# An antibody Fv against a DUF3102 domain

The target was a DUF3102 domain-containing protein, of which the sequence here may be a single domain.

Target sequence: MVKNADGLDLDALLDQIEKEMKQAPEQKQWAMNHCLAEIGIRHPEFRKRAIGIGERLAVLIDYPASPGCTPPYAPVWITEMVRRREETGRP

The starting antibody paired a heavy and a light variable domain: VH: EVQLVESGGGLVQPGGSLRLSCAASGYTFIIYYINWVRQAPGKGLEWVGRIYPKDGKTQYSGKFKGRFTISADTSKNTAYLQMNSLRAEDTAVYYCARAGYLDYPEIDVWGQGTLVTVSS VL: DIQMTQSPSSLSASVGDRVTITCRSSQSVLYSNGTNYLEWYQQKPGKAPKLLIYKASTLESGVPSRFSGSGSGTDFTLTISSLQPEDFATYYCFQDLSLPLTFGQGTKVEIK

Predicted structure:
Amino acid sequence: MVKNADGLDLDALLDQIEKEMKQAPEQKQWAMNHCLAEIGIRHPEFRKRAIGIGERLAVLIDYPASPGCTPPYAPVWITEMVRRREETGRP
Amino acid sequence: EVQLVESGGGLVQPGGSLRLSCAASGYTFIIYYINWVRQAPGKGLEWVGRIYPKDGKTQYSGKFKGRFTISADTSKNTAYLQMNSLRAEDTAVYYCARAGYLDYPEIDVWGQGTLVTVSS
Amino acid sequence: DIQMTQSPSSLSASVGDRVTITCRSSQSVLYSNGTNYLEWYQQKPGKAPKLLIYKASTLESGVPSRFSGSGSGTDFTLTISSLQPEDFATYYCFQDLSLPLTFGQGTKVEIK
Repeated sequence: MVKNADGLDLDALLDQIEKEMKQAPEQKQWAMNHCLAEIGIRHPEFRKRAIGIGERLAVLIDYPASPGCTPPYAPVWITEMVRRREETGRP
Repeated sequence: EVQLVESGGGLVQPGGSLRLSCAASGYTFIIYYINWVRQAPGKGLEWVGRIYPKDGKTQYSGKFKGRFTISADTSKNTAYLQMNSLRAEDTAVYYCARAGYLDYPEIDVWGQGTLVTVSS
Repeated sequence: DIQMTQSPSSLSASVGDRVTITCRSSQSVLYSNGTNYLEWYQQKPGKAPKLLIYKASTLESGVPSRFSGSGSGTDFTLTISSLQPEDFATYYCFQDLSLPLTFGQGTKVEIK
């Protein structure tokens, strides 16, 4: 759906992910993990928290990446995408 | 529980070599820096260098370049500090310490340290 | 290299005192994104350092609220609003903006 850019919505989403993602059915778990990663990639002020949630929940921690792809484990996904942005965005 | 445990310290003669280990657990080893920081007896903290285990890149304080080498084994979640050509002034407690990447570079977890004594 | 100079090198204080420690960097640690890459660490004898404050003013989780950090650019202050017996330690500032990463020389806080 349409993403809300307000920080208050992101706080609530992260709270919900932390509470519910570990126990969610598989398809919902993938969607919540994607949301967690997107929040951490796009929002520096939430990045530390998003990585922490991913590490505590360990969702998809062992899921293998295809060659040339980033693993779906949110802590690695977030960090790799941030690293790529910094390599391309630095003067 | 995030933990860092140093080992490999001891007594060594001047000119000798020693390798320290830093065993990490409880977190995603490859996406955090491992720093080495030392403290001579009664003195302050001194940054030695760091490694980012995912890509193996290292940075060093210029004081140690050429004598000390930092490495990591991602299969063992372990970082290493290889010290060569040791001198008496290298006598210190050596800490390994975790820091985040880029936006959160602060050191947030320390090991307990391992003592290296360089003496004749 | 960015040199970090703390003041004072040592101080004596009583339980309940307000304590202020300053840290001056030889170059700005303020990055273009508005963040000061400056930390405060506490170290007790025989123990590893402990993170108190990061990014100049953000309190680390689990650190008592009597600790606060302020300042920007080159001048920073750690304040302990009401000194407790467990706060007698050595305090270090640390910059992580620019390589090599550097600590201040430390400030020892002792019982009066």

The site was mostly helical, running from P44, R47, K48, I51 and E55 across to P75, V76, T79, E80, V82 and R83, with loops supplying Y73, G89, R90 and P91. Residues are numbered sequentially along each chain, and antibody residues are marked heavy or light.

All structures and outcomes here were computed from models of the interface, and none was measured. Each variant was compared with the parent sequence, meaning the best design up to that point.

## CDR-H3, CDR-H2 and the target helices

Heavy D103→E lengthened a side chain that formed a salt bridge with target R47. The variant ranked worse. Glutamate kept the bridge, so the contacts did not explain the loss, though a longer, more flexible side chain may cost more to hold in place.

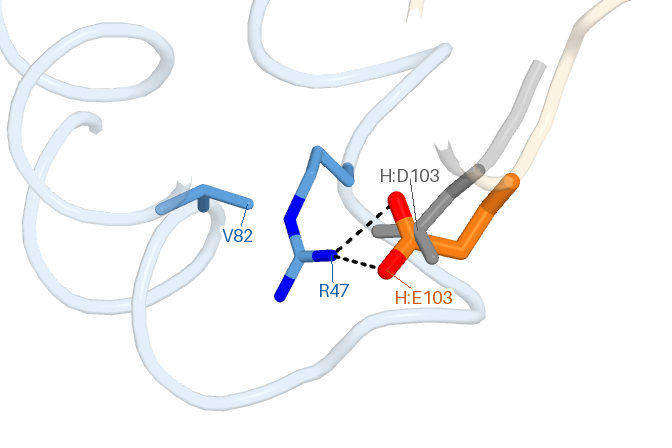
Heavy D103→E near target R47 and V82, with the old side chain in gray, the new one in orange and target residues in blue. Here and below, any dashes link polar atoms that lie close in one sampled model; the text goes by what most predictions agree on, which may be fewer bonds.

Heavy I31→A, heavy Y104→D and light Y54→L came together. Heavy I31 had rested against target P75, V76 and T79, while heavy Y104 had hydrogen-bonded to the target P44 backbone and leaned on K48, which light Y54 only grazed. This combination underperformed badly in silico. No reliable binding arrangement emerged. All three side chains had shrunk, plausibly removing packing surface, but none could be blamed individually.

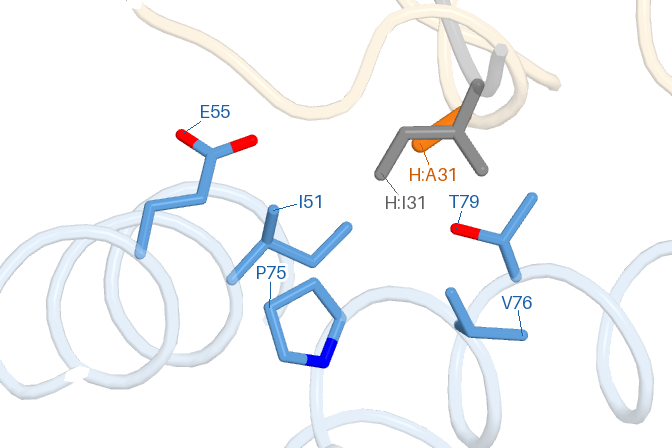
Heavy I31→A with target I51, E55, P75, V76 and T79.

Heavy Y52→F removed the hydroxyl from a ring that just brushed target T79. Predicted binding improved greatly, and this became the parent sequence. The phenylalanine lightly touched T79 and R83. Elsewhere, heavy K54 gained a salt bridge to target E80 and heavy Y104 settled against target R47. Shedding an unpaired hydroxyl may have let the surrounding loops seat better.

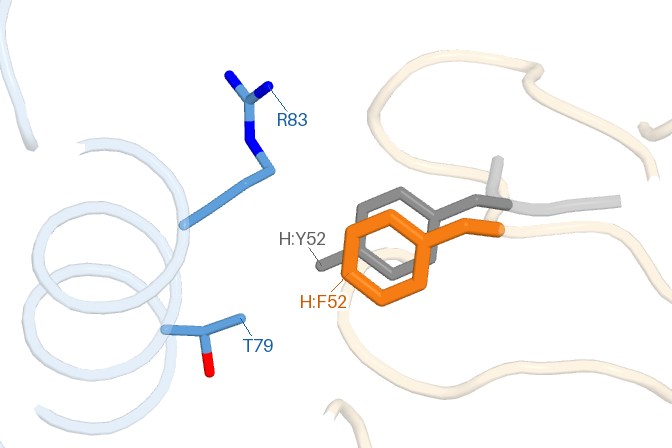
Heavy Y52→F beside target T79 and R83.

Heavy D103→F put an aromatic ring in place of the charge paired with target R47. It ranked far worse. The complex could not be modelled with confidence, probably because a bulky, neutral ring could not replace the salt bridge.

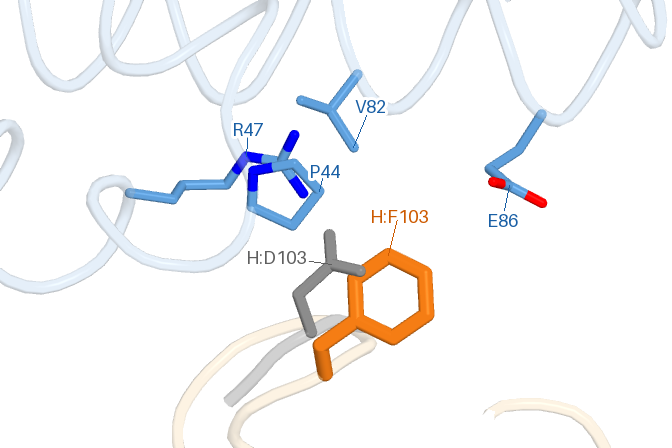
Heavy D103→F with target P44, R47, V82 and E86.

## The surface around target E55 and K48

Heavy Y32→K replaced a tyrosine that both lay against target E55 and hydrogen-bonded to it. Predicted binding was sharply reduced, and the model found no dependable pose. Lysine might seem a natural partner for glutamate, but this position apparently needed a broad ring more than an opposite charge.

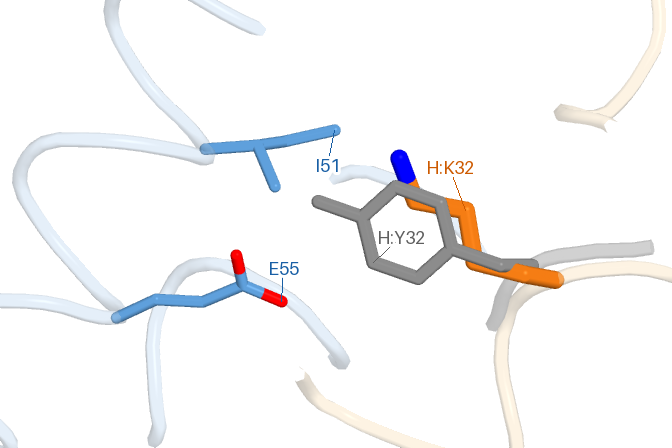
Heavy Y32→K near target I51 and E55.

Heavy T28→R changed a residue that nestled against target E55 and Y73, hydrogen-bonding to both and also reaching E55 through its backbone. The variant fell far behind in silico. Its placement on the target was uncertain. Arginine was probably too long to preserve such a close polar network.

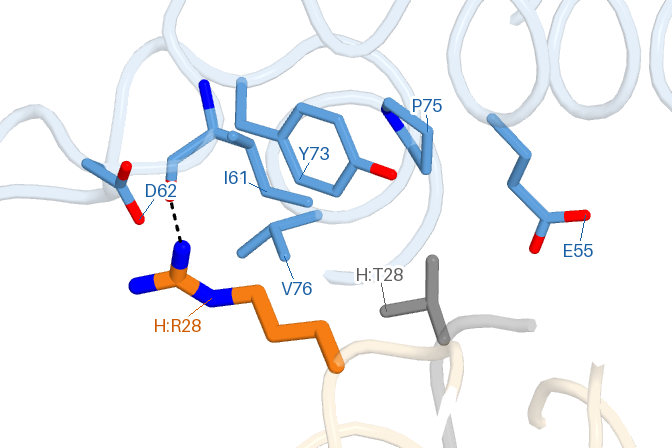
Heavy T28→R among target E55, I61, D62, Y73, P75 and V76.

Heavy Y32→W enlarged the ring that packed and hydrogen-bonded at target E55. It outperformed the parent sequence in silico and took its place. Tryptophan kept both interactions and also reached target K48. Heavy D108 gained a salt bridge to K48, although heavy Y101 lost contact with target T79. The indole likely suited this spot because it offered more surface while still carrying a hydrogen-bond donor.

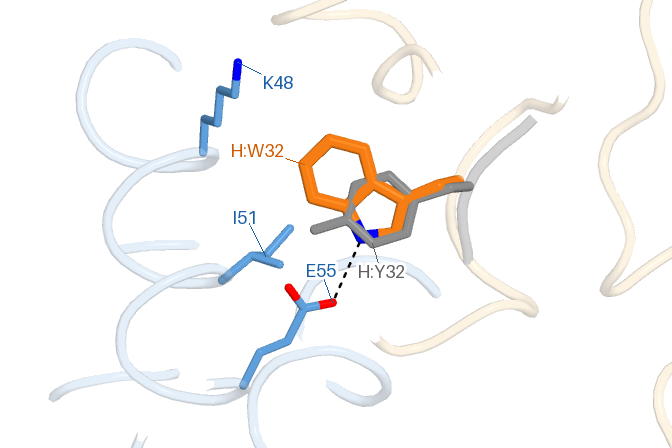
Heavy Y32→W with target K48, I51 and E55.

Heavy Y104→W enlarged another ring, which by now lay across target R47, K48 and I51. Predicted binding dropped steeply. Tryptophan touched the same residues, but heavy W32 lost its hold on K48. The two rings shared that lysine, so extra bulk at one may have disturbed the other.

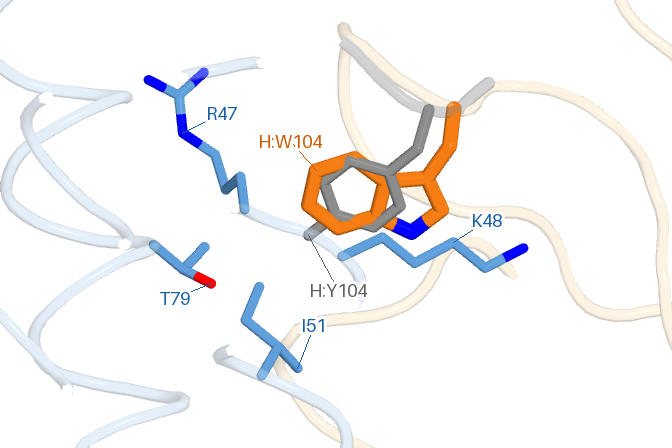
Heavy Y104→W with target R47, K48, I51 and T79.

Heavy T28→K revisited the threonine hydrogen-bonded to target E55 and Y73. This variant ranked far worse, with no trustworthy pose. Like arginine, lysine suggested that a long positive side chain could not stand in for a compact hydroxyl, even beside an acid.

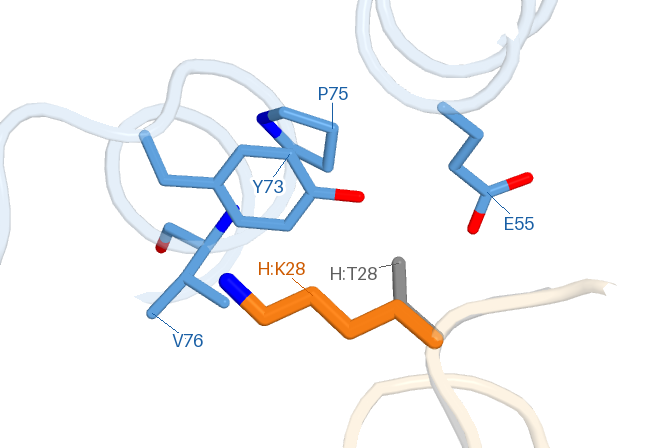
Heavy T28→K, overlaid on the earlier design's pose, with target E55, Y73, P75 and V76.

Heavy W32→Y, K54→D and A99→G were combined. Heavy W32 had engaged target K48 and E55, heavy K54 had paired with target E80, and heavy A99 had no stable contact. Predicted binding was greatly reduced, and the pose became unreliable. Reverting to tyrosine undid an earlier gain, aspartate may have repelled E80, and glycine may have loosened the loop, but their shares could not be separated.

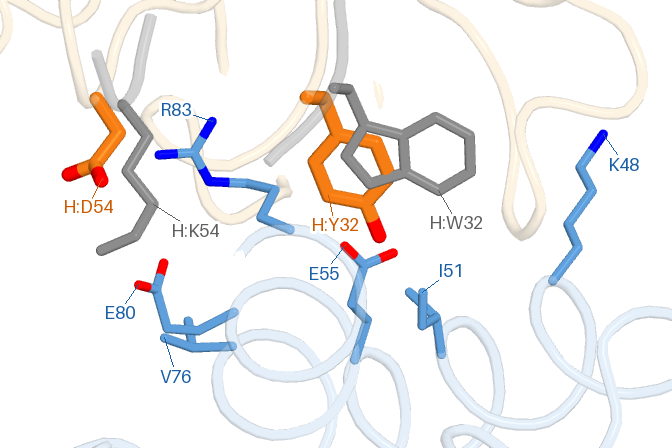
Heavy K54→D and W32→Y, overlaid on the earlier design's pose, with target K48, I51, E55, V76, E80 and R83.

## CDR-H3 and the target's R90 loop

Heavy Y27→F, A99→S and L102→K also came as a set. Heavy Y27 had skimmed target E55, heavy A99 had no steady partner, and heavy L102 had rested on target E86. The variant ranked better, and all three substitutions entered the parent sequence. Heavy F27 and S99 had much the same contacts as before, while heavy K102 lay against target R90 and hydrogen-bonded to its backbone. Lysine can reach and donate to a backbone carbonyl as leucine cannot, making it a plausible but unproven source of the gain.

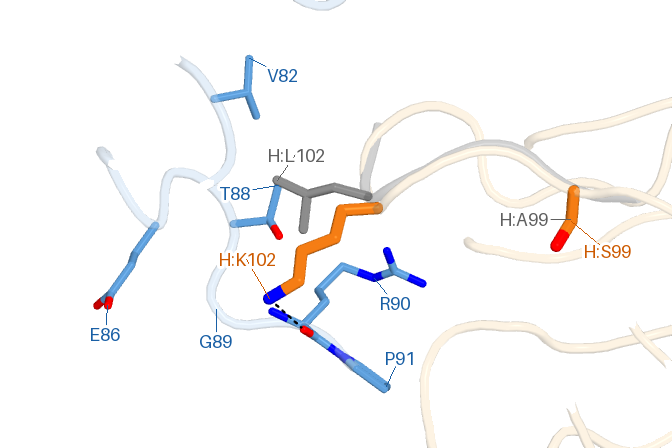
Heavy L102→K and A99→S with target V82, E86, T88, G89, R90 and P91.

Heavy D103→Y exchanged the partner of target R47 for a polar ring. It underperformed by a wide margin in silico. Tyrosine packed against target P44, but the salt bridge was gone. Taken with glutamate and phenylalanine, this suggested that both the charge and the short reach of aspartate mattered.

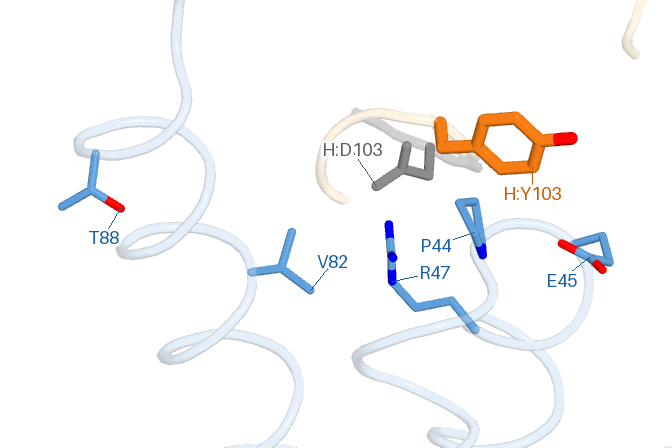
Heavy D103→Y near target P44, E45, R47, V82 and T88.

Heavy Y104→L swapped the ring covering target R47, K48 and I51 for a smaller aliphatic group. Predicted binding was reduced. Leucine held R47 and K48 but missed I51. Heavy W32 lost target K48 and heavy F52 lost target R83, although heavy Y101 regained target T79. Leucine seemed to fill only part of the space.

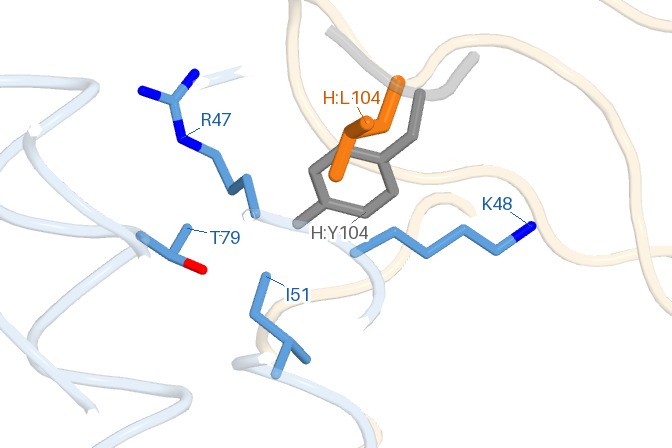
Heavy Y104→L with target R47, K48, I51 and T79.

Heavy I31→L accompanied light Y31→Q and light L97→W. Heavy I31 had sat on target P75, V76 and T79, light Y31 had packed against target R90, and light L97 had grazed R90 and P91. The result ranked far worse. Heavy L31 kept its contacts, whereas neither new light-chain residue touched the target consistently. Lost support for the R90 loop was a likely cause, though no substitution was tested alone.

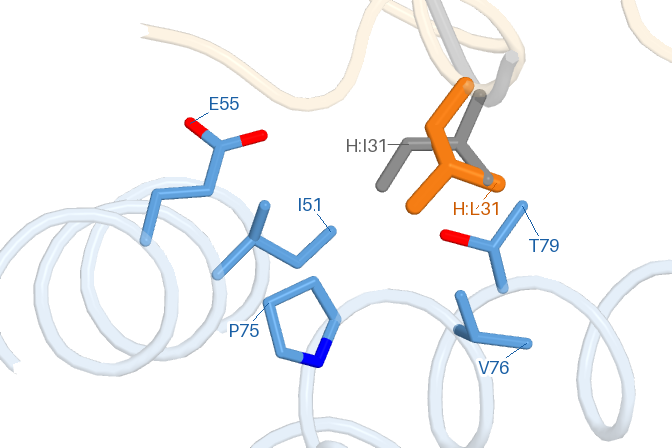
Heavy I31→L with target I51, E55, P75, V76 and T79.

Heavy Y104→Q placed a flexible amide where tyrosine had spanned target R47, K48 and I51. A large fall in predicted binding followed. Glutamine touched only K48, and a new backbone hydrogen bond between light L97 and target R90 did not compensate. Heavy W32 again lost K48, as it had with tryptophan and leucine here, suggesting that tyrosine's particular shape supported the neighboring packing.

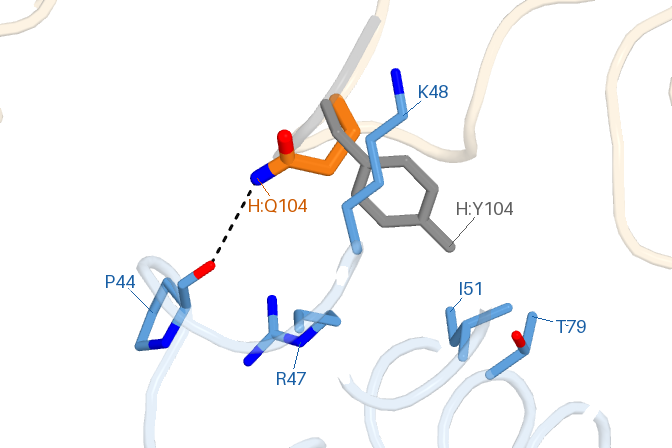
Heavy Y104→Q near target P44, R47, K48, I51 and T79.

## CDR-L3, CDR-H1 and the base of CDR-H3

Light L99→I altered the branching of a residue with no lasting target contact. Predicted binding was essentially unchanged, and the parent sequence was kept. Isoleucine made no steady contact either, which probably explained the indifference.

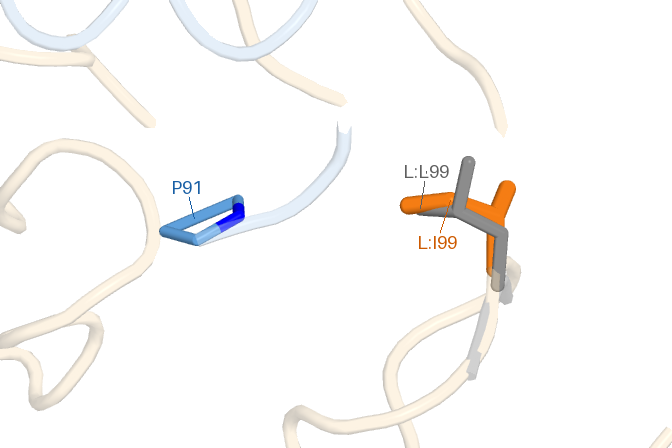
Light L99→I with target P91.

Heavy F27→Y restored the hydroxyl to a ring that only brushed target E55. The variant ranked about level and was not adopted. Tyrosine brushed E55 in the same way, while heavy D103 picked up contact with target P44. The earlier three-substitution gain therefore probably came from heavy S99, K102 or both.

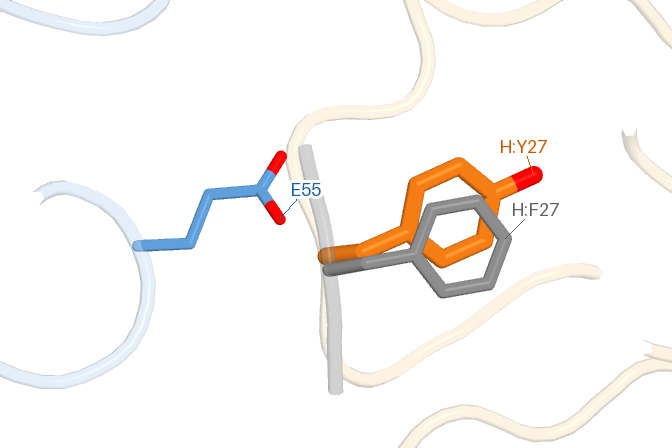
Heavy F27→Y beside target E55.

Heavy D108→Y replaced an acid that formed a salt bridge with target K48. It ranked far worse. Tyrosine found no stable partner, and heavy W32 slipped off K48, while heavy Y101 gained contact with target E86. The aspartate may have both balanced the lysine's charge and positioned it against the tryptophan.

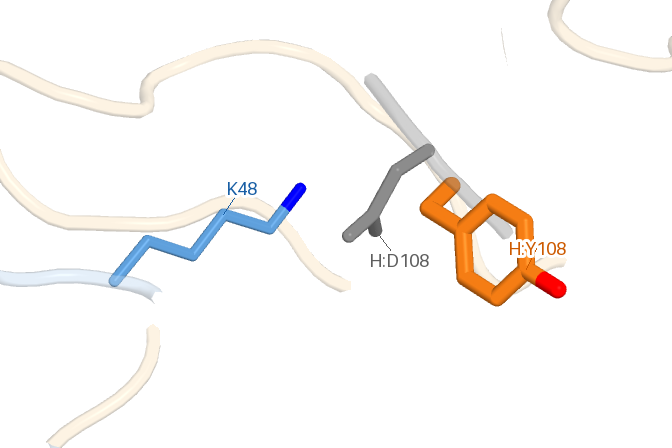
Heavy D108→Y near target K48.

## The whole interface

The best design carried heavy Y27→F, Y32→W, Y52→F, A99→S and L102→K, with the light chain unaltered. It ranked far better than the start, and its interface was predicted with confidence.

Final sequence: VH: EVQLVESGGGLVQPGGSLRLSCAASGFTFIIWYINWVRQAPGKGLEWVGRIFPKDGKTQYSGKFKGRFTISADTSKNTAYLQMNSLRAEDTAVYYCARSGYKDYPEIDVWGQGTLVTVSS VL: DIQMTQSPSSLSASVGDRVTITCRSSQSVLYSNGTNYLEWYQQKPGKAPKLLIYKASTLESGVPSRFSGSGSGTDFTLTISSLQPEDFATYYCFQDLSLPLTFGQGTKVEIK

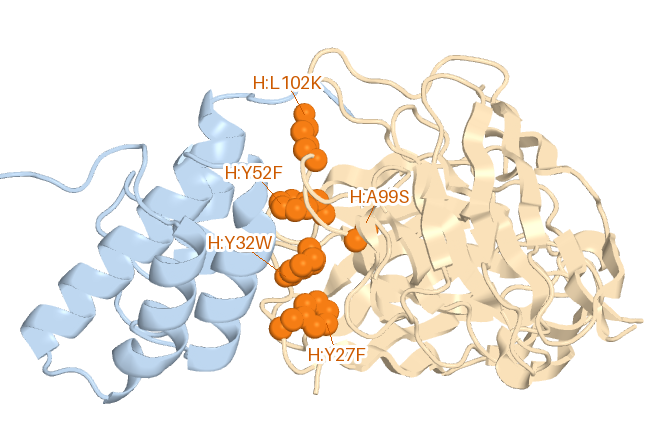
The final complex, with the target in pale blue, the antibody in pale orange and side chains that differ from the start as orange spheres.

The predictions favored acids facing the target's basic helix: aspartate at heavy 103 for R47, and aspartate at heavy 108 for K48, which heavy E106 also bridged. Alongside these they favored rings of particular sizes, with tyrosine at heavy 104 across R47, K48 and I51, and tryptophan at heavy 32 between K48 and E55. Target E55 and Y73 were best served by the small, hydrogen-bonding threonine at heavy 28.

On the other helix, the models preferred phenylalanine to tyrosine at heavy 52, against target R83. Less directly tested were heavy D55 pairing with R83, heavy Y101 packing on V82 and R83, and hydrophobic heavy I31 covering P75, V76 and T79. Target R90 was held by heavy K102 with light Y31 and Y37.

The predictions argued against long positive side chains at heavy 28 or 32, rings in place of the acids at heavy 103 or 108, and either larger or smaller residues at heavy 104. Conservative changes at heavy 27 and light 99 made little predicted difference.